The surface this binder covers is mostly helical, with a few loops, and mixes aliphatic and aromatic side chains with charged ones. It belongs to an amidophosphoribosyltransferase family protein from Thermobaculum terrenum, possibly a single domain of it. The structures and binding effects described here may be plausible, but all are computed rather than measured.

Target sequence: MFSRIDDYLDKLWDILYPKRCVRCASSGSWVCASCLASCVRVDSLTIGAVPNLTATYAVYAYTDTIRELVHEFKYRGVFSIGKWMAQQIAPLVPQDSYSVIVPVPMHRKRRRYRGYNQSEVIGRYLSNFTSIPMKGVLSRTRITSPQYMLNGEERWRNVQGAFVADMKLSGDLVLLVDDVLTTGATLSECAKVLLESGAKDVHGVVFARALLESSSADITR

Starting 63-residue minibinder, the first running best: SGELDFIIMQLEQKIKILTRWLSDAIRSGASGERIRYIADLLALLQDLRIEYVEKRARARAQQ

Structure prediction before any mutation:
């Protein structure tokens, strides 16, 4: 039922806004096979790299083509990009391992201005593909400085205390969803709140991960 | 009901975008064919949104 109406809306939208590769503009997909072949895949699973997260799944390095795809997703409201991202993520998620998907929240003012949360869109399609229920457990209570303006230590301080849980968890194994992982500060703070609210364990999943080394959150160390 | 909420959210976002595109198309002098297609799709999505809002209301009443 969900996939039938979703497919119908996607076909109607495609007439006005046909899928074109974000890099080379070839028709038929958001990233064509040729451009995708040049995208850098990362290790699909890392353990212990982000505080409060036992493990994190990722698909691609956050490079030029993948940056353009994420930009199109954020600013064009193209839900089919989020669907495509979730299709790449879903095979990485082990069956029967998680009781709930939780998207990283967006502040209410920004949600109202943009009208949607990218992590929620990815999380909803992932929930559909994996049959793991999604819940809006977290809220972002503080507008923080843009992370790109901040160094590694500032990014960690910037998100401290910015999230709350809107419900208690009862020993859940949580899959925490976001679009891009940089330092891990946001995911770590969200995971901390989830653990304090009764989660048994928290694992992260992102579409793209930054490769830049930092002094505090580099998962290659 | 989480599935119905997501469908409604998607419809509302597409309606918002189409409303803006319709205004832009008229101001820029786009073809009558493109303007009619945007307007027709907008009307269809509004009808679908009403339908799914009603589905959500019925589902919540059955809980």
């Amino acid at each position: 039922m969900f996939s039938r109406i979703d497919d119908y809306l996607d076909k109607l939208w495609d007439i006005l806004y046909p899928k074109r590769c974000v890099r080379c503009a070839s028709s038929g997909s958001w990233v064509c096979a040729s451009c995708l072949a040049s995208c850098v895949r990362v290790d699909s699973l890392t353990i212990g790299a982000v505080p409060n997260l036992t493990a994190t799944y990722a698909v691609y390095a956050y490079t030029d083509t993948i940056r353009e795809l994420v930009h199109e997703f954020k600013y064009r409201g193209v839900f089919s990009i989020g669907k495509w991202m979730a299709q790449q993520i879903a095979p990485l998620v082990p069956q029967d391992s998680y009781s709930v998907i939780v998207p990283v929240p967006m502040h209410r003012k920004r949600r109202r201005y943009r009208g949607y949360n990218q992590s929620e869109v990815i999380g909803r399609y992932l929930s559909n593909f994996t049959s793991i229920p999604m819940k809006g457990v977290l809220s972002r209570t503080r507008i923080t400085s843009p992370q790109y303006m901040l160094n590694g230590e500032e990014r960690w301080r910037n998100v401290q205390g910015a999230f709350v849980a809107d419900m208690k968890l009862s020993g859940d194994l949580v899959l925490l969803v976001d679009d891009v992982l940089t330092t891990g500060a946001t995911l770590s703070e969200c995971a901390k709140v989830l653990l304090e609210s009764g989660a048994k364990d928290v694992h992260g999943v992102v579409f793209a991960r930054a490769l830049l080394e930092s002094s505090s959150a580099d998962i290659t160390r | 009901s989480g599935e119905l909420d997501f469908i409604i959210m998607q419809l509302e976002q597409k309606i918002k975008i189409l409303t803006r595109w319709l205004s832009d198309a008229i101001r820029s002098g786009a073809s009558g064919e493109r303007i009619r297609y945007i307007a027709d799709l907008l009307a269809l999505l509004q009808d679908l949104r009403i339908e799914y809002v009603e589905k959500r209301a019925r589902a919540r009443a059955q809980q």

Every mutation is in the binder, and each mutant is built from and compared with the running best.

## Mutant 1

What do G2D, E3D, F6A and L41K do together? The mutant ranks far worse, with no reliable placement on the target. Binder Phe6, on helix 1, had nestled among target Phe2, Phe79, Val121, Arg124 and Tyr125, a space alanine probably cannot fill. L41K also puts a charge where leucine met target Leu12, so the cause is uncertain.

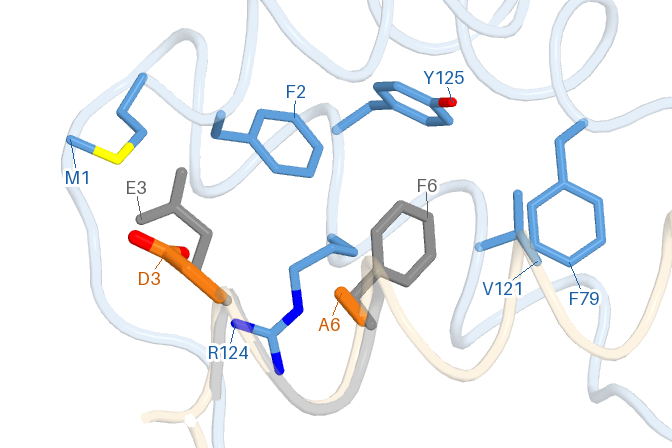
F6A and E3D, overlaid on the earlier pose near target Phe2, Phe79 and Tyr125, with old side chains gray, new ones orange and target residues blue. Throughout, dashed lines are the polar contacts of just the one model drawn; some don't hold up in repeat predictions, and the text doesn't count them.

## Mutant 2

How does helix 2 take Y37F, L41A and L45M? Predicted affinity is about the same, and the running best stays. Without its hydroxyl, binder residue 37 loses a hydrogen bond to the backbone of target Leu12. Ala41 meets target Leu16 instead of Leu12, while Met45 reaches Leu12, perhaps compensating.

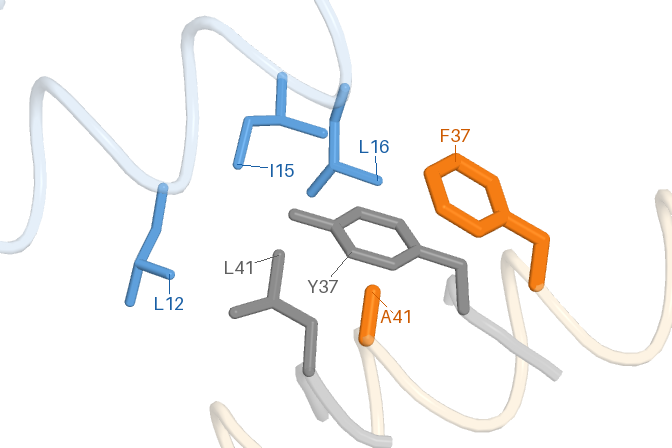
Y37F and L41A beside target Leu12, Ile15 and Leu16.

## Mutant 3

What follows from F6L, I17Q and L18R? The ranking is far worse, and the complex cannot be modelled with confidence. Binder Ile17 and Leu18 both rested against target Trp13, whose broad ring should suit nonpolar neighbours better than these polar replacements. Position 6 loses its ring too.

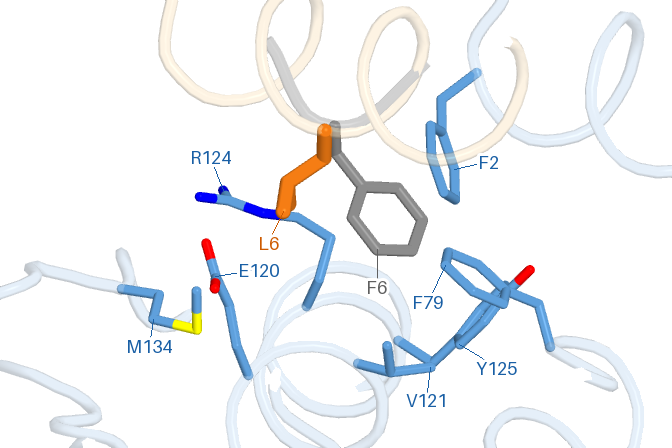
F6L, overlaid on the earlier pose among target Phe79, Val121 and Tyr125.

## Mutant 4

What about F6E, I17Q and L44F? This mutant also ranks far worse, without a dependable binding mode. Burying glutamate in the largely nonpolar site of binder Phe6 is probably costly. Losing Ile17, or adding bulk where Leu44 grazed target Tyr8 and Leu12, may contribute.

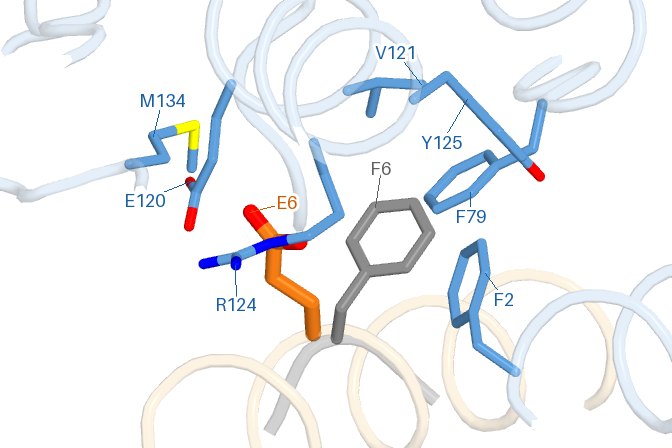
F6E, overlaid on the earlier pose near target Phe79, Glu120 and Arg124.

## Mutant 5

How do I7A, L41E and Y52W fare? They are predicted to weaken binding greatly, leaving the binder's position unresolved. Binder Ile7 had touched target Phe2 and Ile5, and Tyr52 also met Ile5. Since alanine at 41 was tolerated in mutant 2, any harm from Glu41 probably reflects its charge near target Leu12.

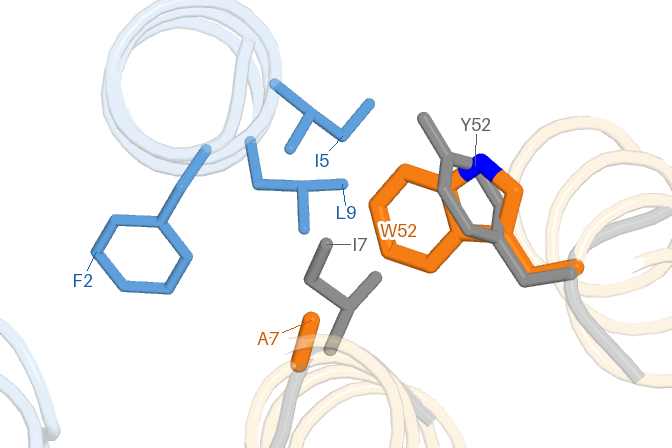
Y52W and I7A, overlaid on the earlier pose by target Phe2, Ile5 and Leu9.

## Mutant 6

What happens with F6V, Q10D and I17G? Predicted affinity is far lower, and no trustworthy complex emerges. Binder Gln10 had hydrogen-bonded to target Asp6, which another aspartate could repel. Valine and glycine also remove nonpolar bulk and suit a helix poorly.

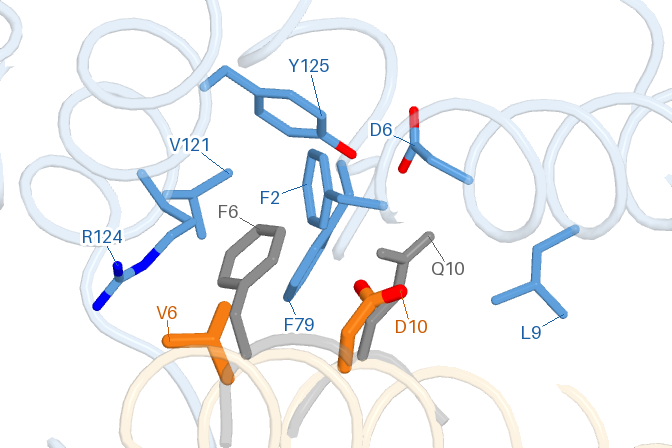
F6V and Q10D, overlaid on the earlier pose near target Asp6, Phe79 and Tyr125.

## Mutant 7

Where do E3L, Q13N, R34G and L48S lead? To a far worse ranking and an uncertain pose. Binder Gln13 lay against target Phe79, Gly115 and Tyr116, which the shorter asparagine may not reach. The other three positions had only marginal target contacts, though glycine and serine could unsettle the binder's fold.

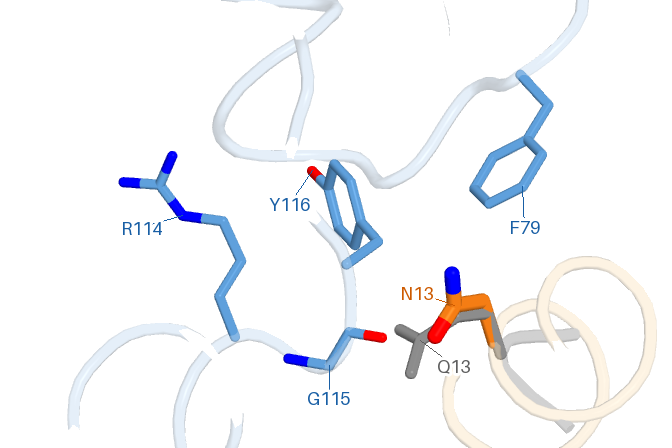
Q13N, overlaid on the earlier pose beside target Phe79, Gly115 and Tyr116.

## Mutant 8

What does pairing F6L with Q13R do? The pair ranks far worse and yields no convincing placement. Leucine lacks the flat ring of binder Phe6, while arginine brings bulk and positive charge near target Arg114. Either could be responsible.

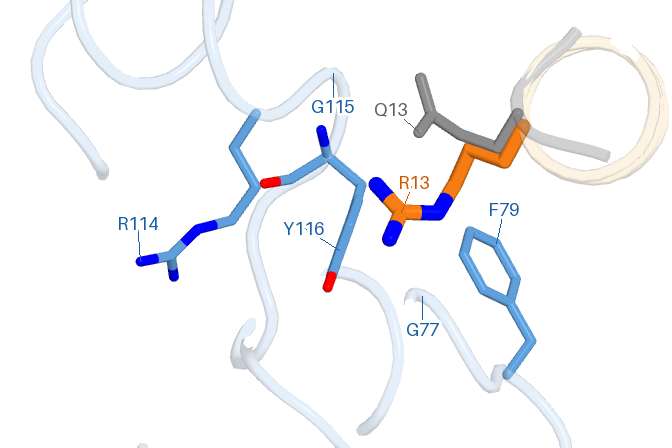
Q13R, overlaid on the earlier pose near target Phe79, Arg114 and Tyr116.

## Mutant 9

How do W21Y and D47R compare? Predicted affinity is higher, making this the running best. Binder Trp21 touched target Trp13, Leu16 and Tyr17, whereas the smaller Tyr21 keeps only Tyr17. Residue 47 has no lasting target contact in either form, so the contacts do not explain the gain.

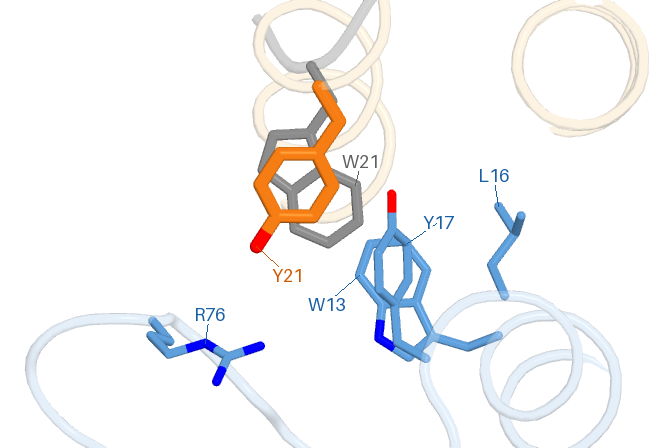
W21Y with target Trp13, Leu16 and Tyr17.

## Mutant 10

What does L48A do alone? It ranks far worse, with no reliable pose. Binder Leu48 only brushed target Tyr8 and Leu9, too little to explain the loss. It may instead brace the binder's helices, which would also fit the result with serine in mutant 7.

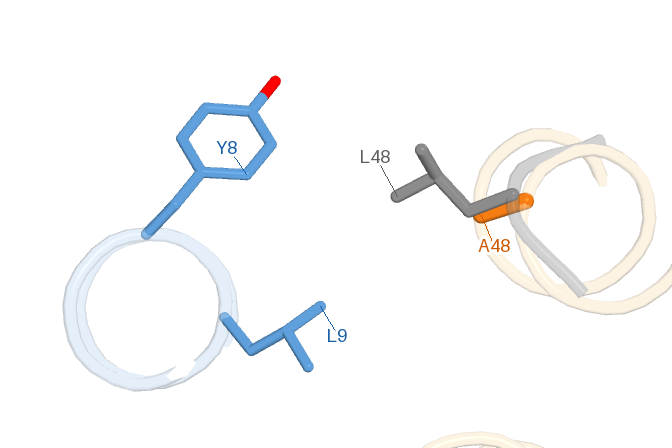
L48A near target Tyr8 and Leu9.

## Mutant 11

What is the effect of M9E? It is predicted to weaken binding and is dropped. Like methionine, binder Glu9 lies against target Phe79 and Tyr116. It adds a salt bridge to target Arg111 but also approaches target Glu120, and binder Tyr52 loses target Ile5. Repulsion and the cost of partly burying a charge plausibly outweigh the bridge.

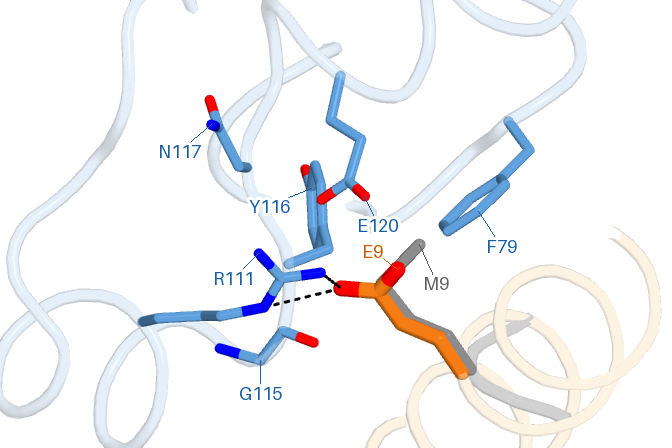
M9E among target Phe79, Arg111, Tyr116 and Glu120.

## Mutant 12

What comes of F6L, L18R, Y21I and Y37F? The mutant ranks far worse and cannot be placed confidently. Besides changing position 6, it replaces binder Leu18 and Tyr21, both neighbours of target Tyr17. Phe37, tolerated in mutant 2, is the least likely cause.

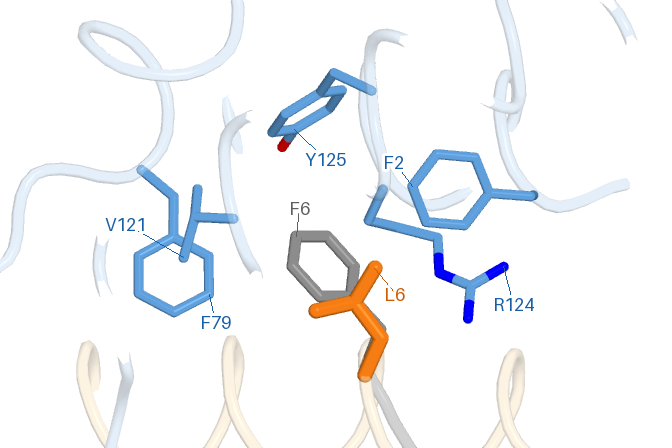
F6L, overlaid on the earlier pose by target Phe2, Phe79 and Tyr125.

## Mutant 13

And G2W, F6D and Y52I? Predicted affinity is far lower, with the binding mode undetermined. Aspartate seems a poor match for the site binder Phe6 filled. Tryptophan could also crowd target Arg124, and isoleucine may miss the contact Tyr52 made with target Ile5.

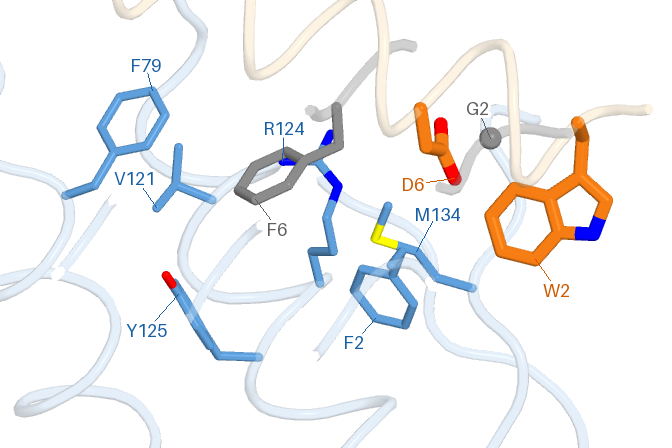
F6D and G2W near target Phe79, Arg124 and Tyr125.

## Mutant 14

What does Q10M do by itself? It ranks far better and becomes the running best. Binder Gln10 hydrogen-bonded to target Asp6 and touched Leu9 and Phe79. Met10 gives up that bond and lies against target Phe2, Asp6 and Phe79, so a flexible nonpolar chain apparently suits this aromatic neighbourhood. Other contacts shift too: binder Glu3 gains a hydrogen bond to the target backbone, while binder Lys16 loses one.

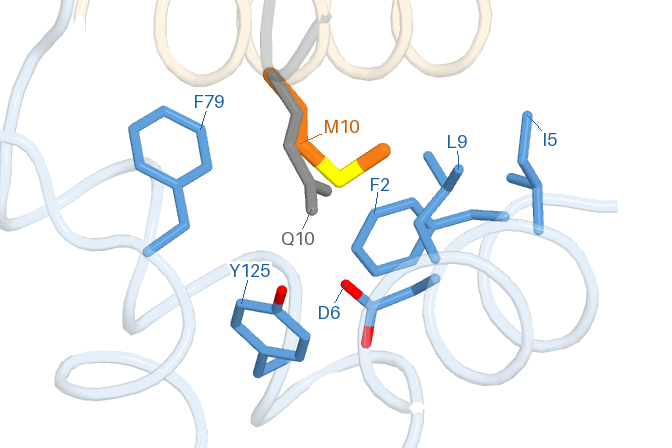
Q10M among target Phe2, Asp6, Leu9 and Phe79.

## Mutant 15

How do M10Q, K14M, K55R and A59K fare? They are predicted to strengthen binding, and this mutant takes over as the running best. Binder Met14 keeps lysine's contacts with target Leu9 and Trp13 and adds Leu12 and Leu16, a nonpolar patch well matched to an uncharged chain. The restored Gln10 now hydrogen-bonds to target Trp13 and Tyr125, so the best residue at 10 may depend on its neighbours. Positions 55 and 59 make no persistent target contact. Met14 is a plausible contributor, but is never tested alone.

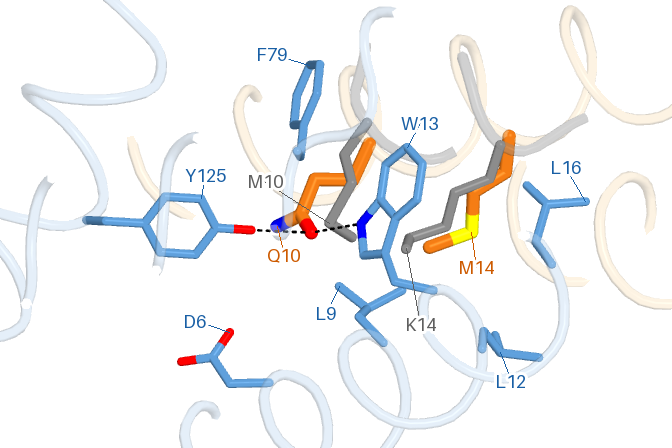
M10Q and K14M with target Leu9, Leu12, Trp13 and Tyr125.

## Mutant 16

What results from L11A, L45V and I50V? The mutant ranks better, and all three are carried forward. Binder Ala11 gives up target Leu9, Val45 only skims target Leu12, and position 50 stays out of contact. Binder Leu44 now rests against Leu12, so smaller side chains may let the helices settle closer.

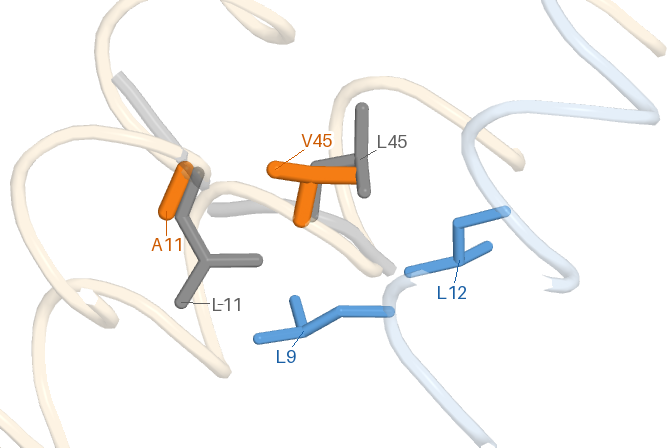
L45V and L11A near target Leu9 and Leu12.

## Mutant 17

What does G2Q change? Predicted affinity is essentially unchanged, so glycine stays. Binder residue 2 keeps its backbone hydrogen bond to target Arg124, and glutamine adds one to the backbone of target Met134. Near the helix end, that bond may merely replace one with water.

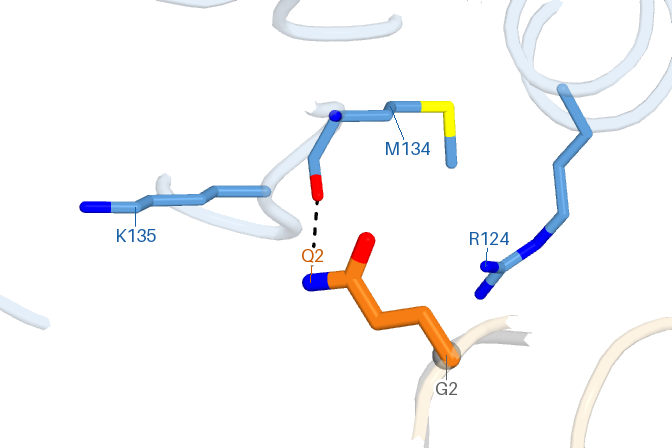
G2Q beside target Arg124 and Met134.

## Mutant 18

What do G2D, L4D, M9E and L44V do? They rank far worse and are discarded. Binder Glu9 again pairs with target Arg111 while sitting near Glu120. Asp2 loses the backbone bond to target Arg124, Val44 loses target Leu12, and Asp4 has no stable contact. Binder Gln13 also loses its bond to the backbone of target Gly77. Several of these losses probably add up.

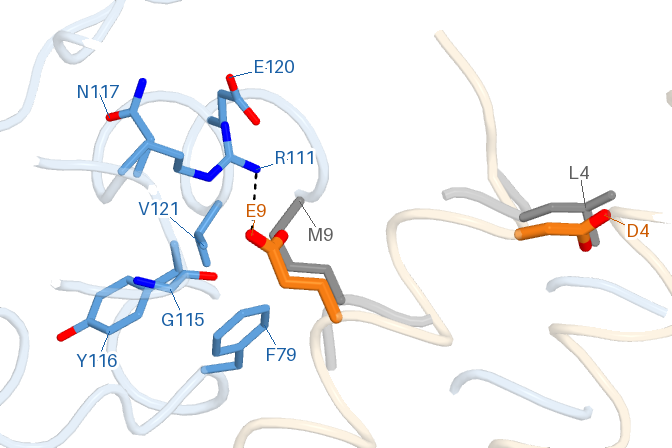
M9E and L4D, with target Phe79, Arg111 and Glu120.

## What this target wants

The best design overall is mutant 16, which ranks far better than the start and has a confidently predicted interface. It carries L11A, K14M, W21Y, L45V, D47R, I50V, K55R and A59K.

Final sequence: SGELDFIIMQAEQMIKILTRYLSDAIRSGASGERIRYIADLLALVQRLRVEYVERRARKRAQQ

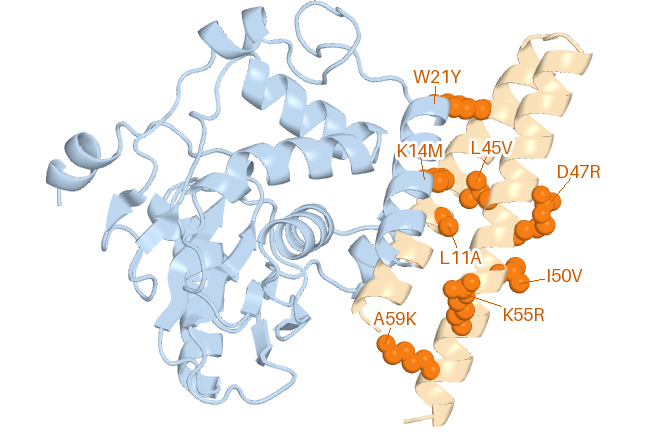
The final complex, with the target pale blue, the binder pale orange and side chains that differ from the start as orange spheres.

The predictions favor an interface carried mainly by helix 1. Keep binder Phe6 against target Phe79, Val121, Arg124 and Tyr125: every mutant replacing it ranks far worse, though none changes it alone. Position 9 suits uncharged methionine, and position 10 takes methionine or glutamine depending on context. Binder Gln13 fits by target Gly77 and Phe79, while nonpolar Met14, Ile17 and Leu18 cover the patch around target Trp13 and Leu16, with Tyr21 at its edge.

On helix 2, the predictions favor nonpolar residues at 41 and 44, Tyr52 by target Ile5, and Leu48 despite its scant contact. Smaller side chains at 11, 45 and 50 do well together. They disfavor shrinking Leu48, placing an acid near target Glu120 and, less certainly, putting charges against the nonpolar patches.